The surface this binder covers is a patch of β-strands and surrounding loops on a DUF695 domain-containing protein from Actinomycetota. It mixes aromatic and aliphatic side chains with several charged ones. The binder is a 65-residue helical minibinder. The complexes described here are computer models, so every binding outcome is a prediction, with nothing measured.

Target sequence: MGFLDALLGRKQLKDPARDRLFALSTARITLEAELDLRPAGVGAVCFKSMSAAEFVRAEKDLHGLLDAVARDTGTKVERKTDDYGFEWLIAHDADFEDLVATIHLVGAELESRGFGPQLLAAVFRFDRAGQPAYWIYGYKRGAFWPFVPSGESTRRDNATELELKAKLEKELPIEEDTSRWFGTFDAPL

Starting binder: EEEEEEERMKKIKKIAKKIFKKHKGGKVNAGLIMMIVYDALDDEGIEPTEKETEVIYKMYNKAYQ

The predicted pose of the binder on its target:
């Protein structure tokens, strides 16, 4: 792993997460047409809190990359630390394909810089009948699961989540172990 | 075999306890903390059984209830 891999465009050749995340872009058509789930225009990468020194070293390079991504795609990216110490890189883009591409690039850049072990999830917000619904991508296992909170901080709509799985399981790599369908309550999106 | 199950369970509890202790106090995002626990178990090559999963959630509830 080294110079030859960079010359051969290794990033493109070894990026199965791109293919998995972009499956969500294609699935958007089914989500809108059959399930009335419309993209909310926001998505995020969540990662574990790092020491300030570690994050400062990465932040300079990350700012440069995110600025270039913003110039190329028009996607606005912001950073938030939530009340629990988790880091969120949040992108807003009404064009869902561009949103997915931006979220992938952020995650891939963090991995290439050695922050892969800190990555937890990519989260994409949708709206259905005035209520939020989320598709969550877990970086460790490379699979999606739905998360549909039901209006209170500890409750979720399992019936809708199972409906979403049934409709999308041929289009998305869905996490088959439902005990791993972790909810992101209080996420800043 | 029974000794291996007890040793495995002790390892799972040790990992979960360390993570719950680190994030103890105040309001807690259950999903993110459990994701961290399961990522750590995956790093150790551990796929928890249904019984082991029940123990992990019981420990979570005790730590944050």

At the start, the binder's second helix makes most of the contacts, with help from loops on either side. Each mutant is built on the running best and compared with it.

The Met35→Arg variant is predicted to bind the target far worse. The binder's Met35, in the second helix, lies against the target's Leu120, Ala121, Trp145 and Phe182. With arginine there, no reliable complex emerges, probably because these nonpolar neighbors cannot compensate for burying a charge. Methionine stays.

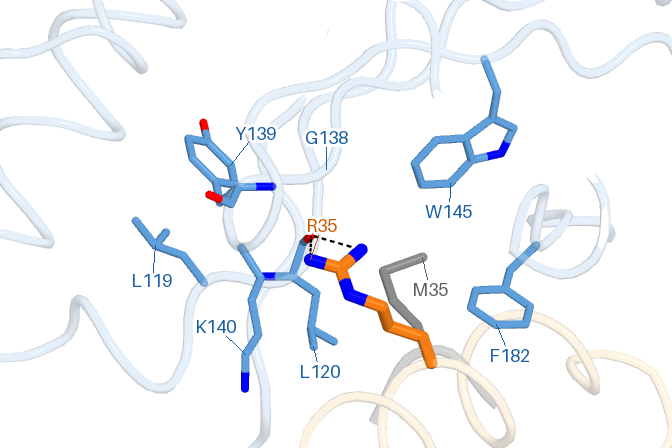
Met35→Arg near the target's Leu120, Trp145 and Phe182, with the old side chain gray, the new one orange and target residues blue. These views use one predicted model apiece and draw its polar contacts as dashes; the text goes by what most predictions agree on, which may be fewer bonds.

If the binder takes on Leu32→Val, its engagement with the target will likely be preserved. Leucine and valine both rest on the target's Cys46 and Phe86 from this second-helix position, so a smaller hydrophobe seems adequate. Elsewhere, the binder picks up contacts with the target's Tyr84 and Phe185, while its Asp42 slips off the target's Lys140. With no net gain, the starting design remains the running best.

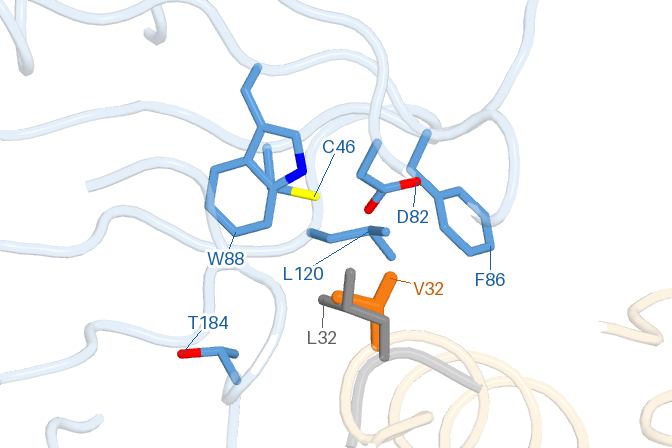
Leu32→Val beside the target's Cys46, Phe86 and Trp88.

For Leu32→Met with Tyr38→Glu, predicted binding goes down sharply. The binder's Leu32 had touched the target's Cys46 and Phe86, and its Tyr38, further along the helix, lay against the target's Arg180 and Phe182. The mutant has no dependable placement. Trading an aromatic ring for a carboxylate beside Phe182 could be costly, but the methionine may also contribute. Neither mutation is kept.

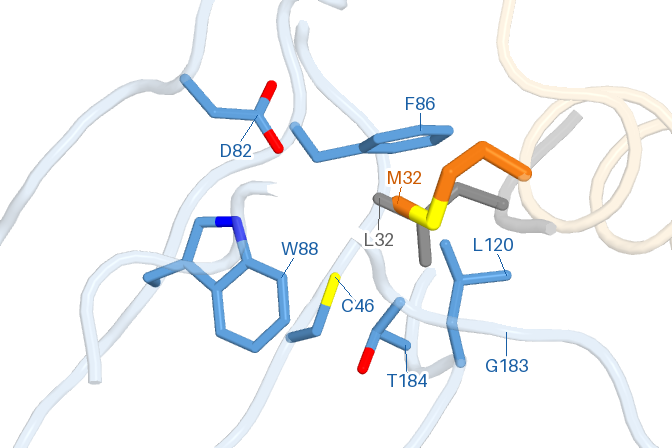
Leu32→Met among the target's Cys46, Phe86, Trp88 and Thr184.

With Met35→Asp, this binder is expected to grip the target far worse. Methionine's packing against the target's Leu120, Ala121, Trp145 and Phe182 gives way to an uncertain docking, and the mutation is dropped. Since both charge signs fare badly, the likely lesson is that this pocket needs a nonpolar occupant.

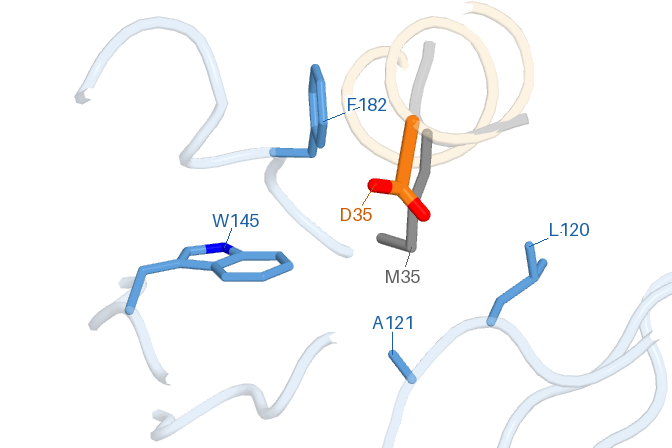
Met35→Asp laid onto the earlier design's pose, with the target's Leu120, Ala121, Trp145 and Phe182.

Provided Asp42→Asn and Asp43→Asn are both present, the binder's modeled hold on the target loosens greatly. Near the end of the second helix, Asp42 had formed a salt bridge with the target's Arg180 and leaned on its Lys140, while Asp43 paired with that lysine. Asparagine keeps the size but removes the charge, and the mutant finds no convincing pose. Electrostatics probably matter here, though the individual contributions cannot be separated. Both aspartates stay.

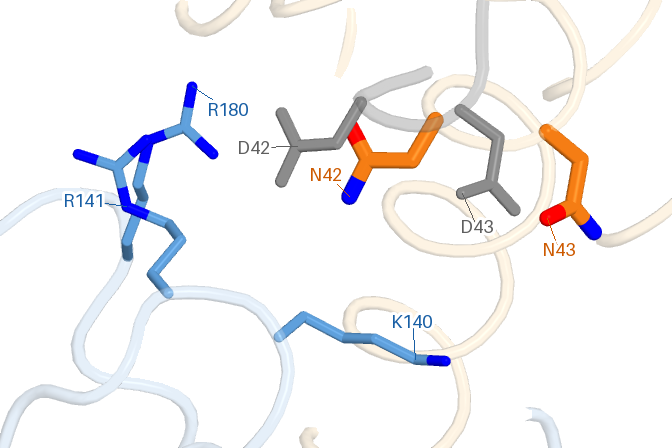
Asp42→Asn and Asp43→Asn with the target's Lys140, Arg141 and Arg180.

The Ile36→Val variant is predicted to bind the target better. In the middle of the second helix, isoleucine touched the target's Lys48, Phe86 and Leu120; valine retains Phe86 and Leu120 but gives up Lys48. Removing a methyl group may let the helix sit more comfortably, although the contacts alone don't explain the gain. This becomes the running best.

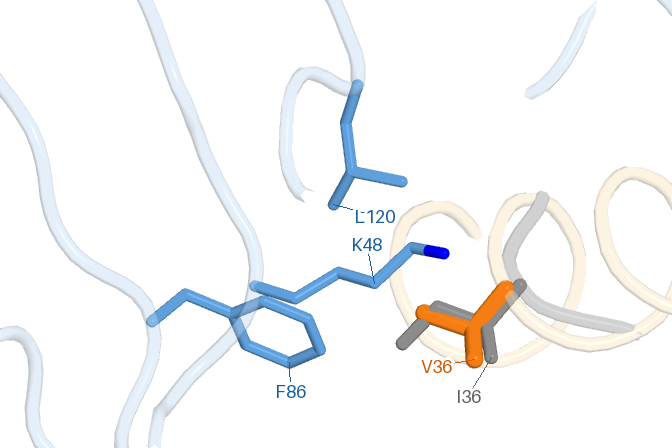
Ile36→Val next to the target's Lys48, Phe86 and Leu120.

If the binder now takes on Leu32→Val and Asp42→Glu, its engagement will likely be about the same. Valine meets the target's Cys46, Phe86 and Trp88, just as leucine does in the running best. The longer glutamate keeps the target's Lys140 and Arg180 and adds a salt bridge to its Arg141. Contacts around the target's Tyr84 also rearrange. More contacts need not mean better predicted binding, and the pair is not carried forward.

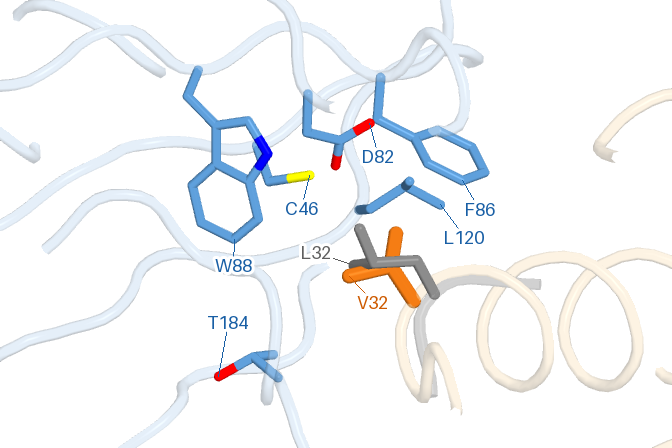
Leu32→Val with the target's Cys46, Phe86, Trp88 and Leu120.

For Asn29→Ile with Met35→Pro, computed binding goes down steeply. The binder's Asn29, in the loop before the second helix, had rested on the target's Phe185, and Met35 had filled the pocket by the target's Trp145. No trustworthy complex remains. Proline lacks methionine's reach and a backbone NH for the helix, making it a plausible cause, but the isoleucine is not tested alone. Both are discarded.

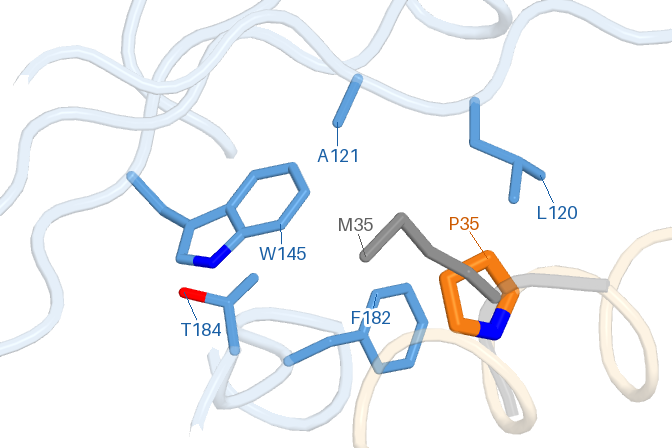
Met35→Pro facing the target's Leu120, Ala121, Trp145 and Phe182.

With Asp43→Tyr, this binder is predicted to grip the target worse. The salt bridge to the target's Lys140 disappears, tyrosine finds no lasting partner, and the binder's Asp42 also loses touch with that lysine. A ring can sometimes stack against a lysine, but it doesn't here, so aspartate stays.

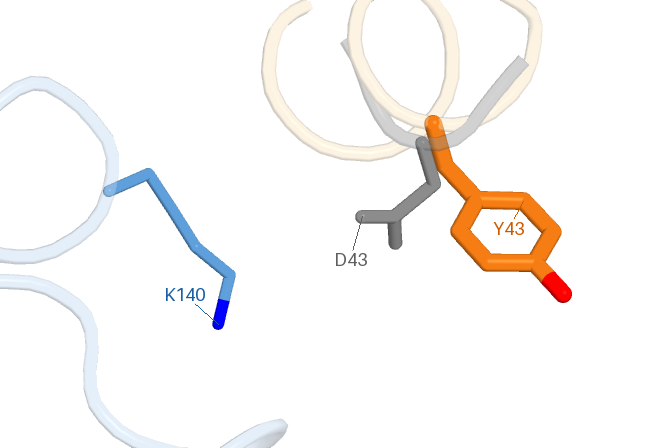
Asp43→Tyr and the target's Lys140.

Provided Asp43→Phe is present, the binder's hold is expected to loosen. Phenylalanine likewise replaces the salt bridge with no stable contact, and Asp42 again leaves the target's Lys140. A new hydrogen bond from the binder's Tyr57 to the backbone of the target's Ser179 does not make up the difference. Both aromatics suggest that the charge at position 43 is useful, and the running best is unchanged.

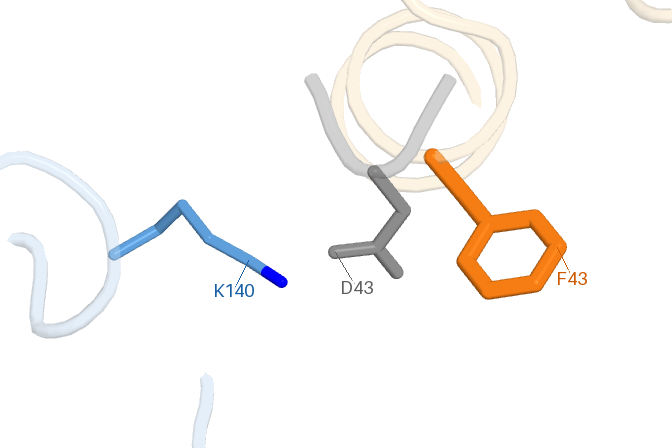
Asp43→Phe beside the target's Lys140.

The His23→Phe, Val28→Gly variant is predicted to bind the target better. Both positions lie in the loop before the second helix. Histidine touched the target's Phe86, and phenylalanine reaches its Lys48 as well. Valine only grazed the target's Tyr84, whereas glycine forms backbone-to-backbone hydrogen bonds with the target's Phe185 and Asp186, perhaps because it can adopt angles that valine resists. The binder's Lys24 also replaces its Lys27 against Tyr84, and its Leu32 reaches the target's Thr184. The credit cannot be divided, and both mutations enter the running best.

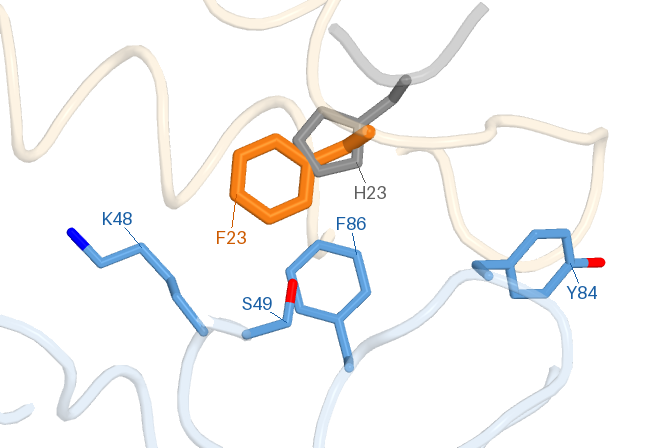
His23→Phe with the target's Lys48, Ser49, Tyr84 and Phe86.

If the binder takes on Met59→Leu, its engagement will likely be preserved. Neither residue makes sustained contact with the target from this third-helix position, which fits the neutral result. Methionine is retained.

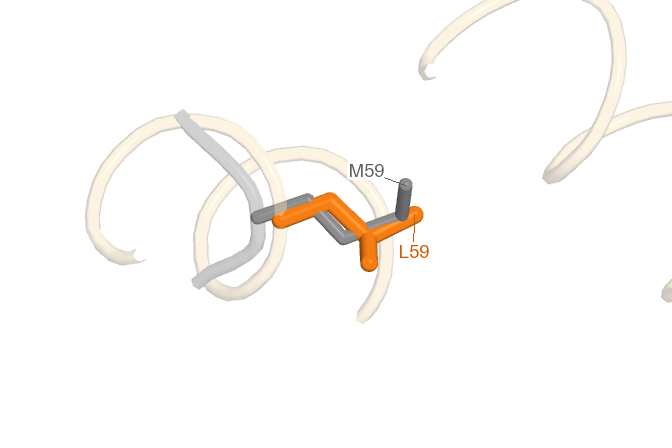
Met59→Leu, with no target residue close enough to draw.

For Leu41→Ala, predicted binding stays put. Although this position belongs to the second helix, neither leucine nor alanine steadily engages the target, so trimming it removes no interface packing. The running best keeps leucine.

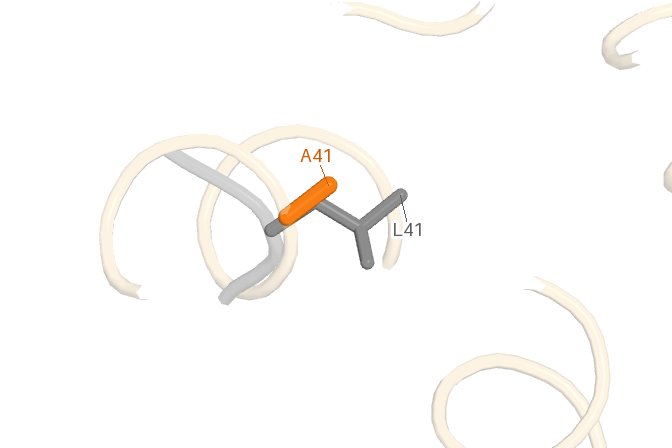
Leu41→Ala, shown without target residues because none is near enough.

With Ile33→Ala, this binder is expected to grip the target worse. Isoleucine, early in the second helix, sits against the target's Phe86, which alanine scarcely reaches. The binder's Phe23 gains contact with the target's Gly85, but its Gly28 loses the hydrogen bond to the target's Asp186. Isoleucine's bulk may both cover Phe86 and steady the nearby loop, and it stays.

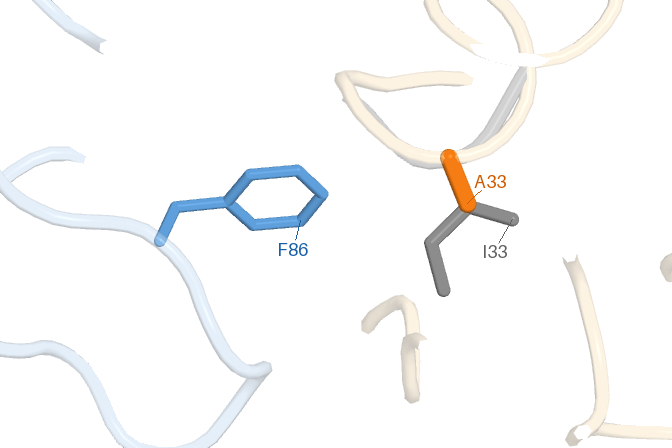
Ile33→Ala next to the target's Phe86.

Provided Gly31→Met is present, the binder's predicted hold loosens greatly. Near the start of the second helix, glycine only brushes the target's Phe182 and Gly183. Methionine packs against both, but the binder's Gly28 loses its backbone bonds to the target's Phe185 and Asp186. The side chain probably acts as a wedge between the chains, and it is not kept.

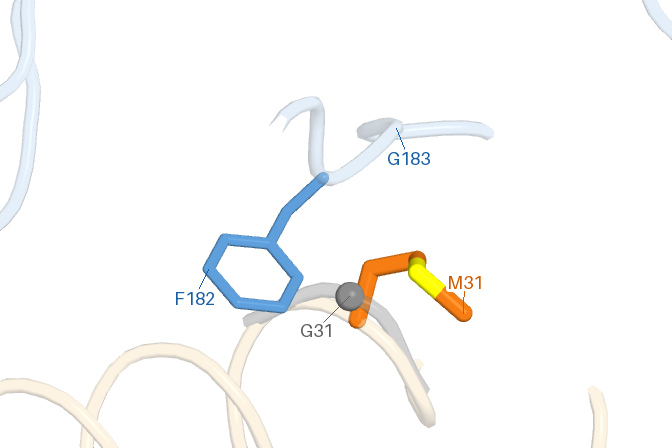
Gly31→Met against the target's Phe182 and Gly183.

The Gly31→Asn variant is predicted to bind the target worse. Asparagine also packs on the target's Phe182 and Gly183, and even hydrogen-bonds to the Gly183 backbone. Yet the binder's Gly28 bonds vanish again, along with its Leu32 contact to the target's Thr184, despite a new salt bridge from its Asp42 to the target's Arg141. The loss is milder than with methionine, but both suggest little room for a side chain. Glycine stays.

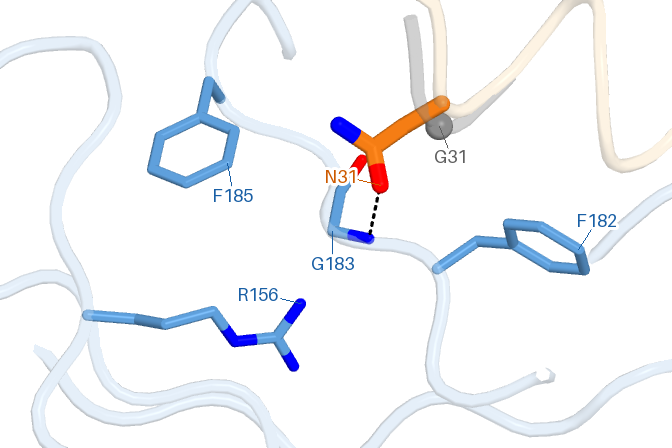
Gly31→Asn with the target's Arg156, Phe182, Gly183 and Phe185.

If the binder takes on Lys24→Tyr, its engagement will likely be impaired. This loop lysine lies along the target's Tyr84, while tyrosine makes no persistent contact. The binder's Phe23 also leaves the target's Lys48, and the Gly28 backbone bonds are lost, suggesting that the loop shifts as a unit. Lysine stays.

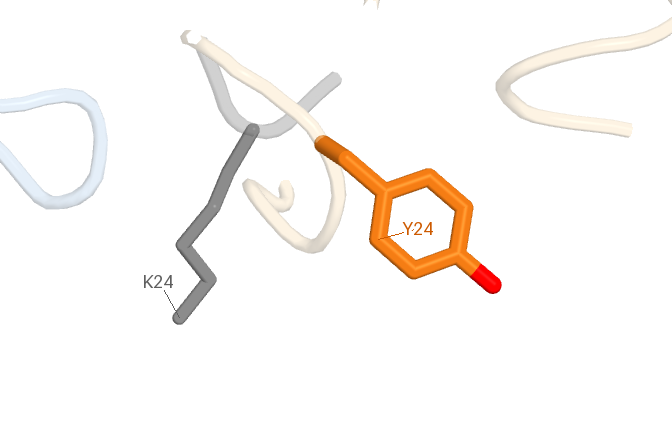
Lys24→Tyr, with the old binder laid onto the new pose and no target residue close enough to draw.

The best design overall carries His23→Phe, Val28→Gly and Ile36→Val. It is predicted to bind far better than the starting design, and its interface is modeled with confidence.

Final binder: EEEEEEERMKKIKKIAKKIFKKFKGGKGNAGLIMMVVYDALDDEGIEPTEKETEVIYKMYNKAYQ

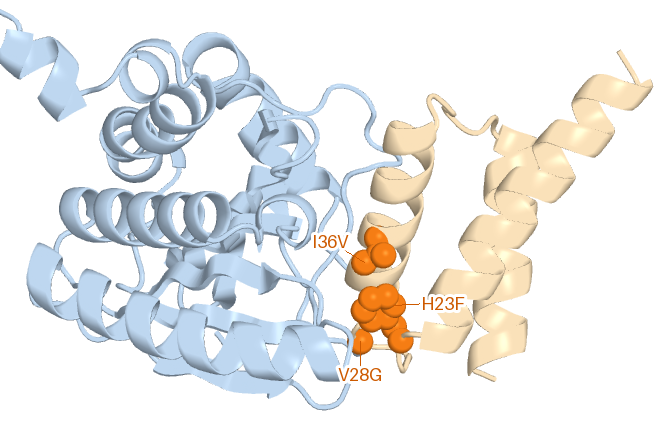
The final complex, with the target pale blue, the binder pale orange and the side chains that differ from the start as orange spheres.

For this target, the predictions favor a helix with a nonpolar center and an acidic end. On the binder, keep Met35 in the Leu120/Ala121/Trp145/Phe182 pocket, leucine or valine at 32, and Ile33 and the compact Val36 against the target's Phe86. The binder's Met34 and Tyr38 cover the target's Phe182, though neither is tested alone. Acidic side chains at 42 and 43 suit the target's Arg180 and Lys140.

In the binder's preceding loop, the models favor Phe23 together with Gly28, plus Lys24 against the target's Tyr84. Glycine at 31 appears to let that loop reach the target's backbone at Phe185 and Asp186. Avoid charge at 35, aromatics at 43, neutralizing both aspartates, trimming 33 to alanine, tyrosine at 24 and added bulk at 31.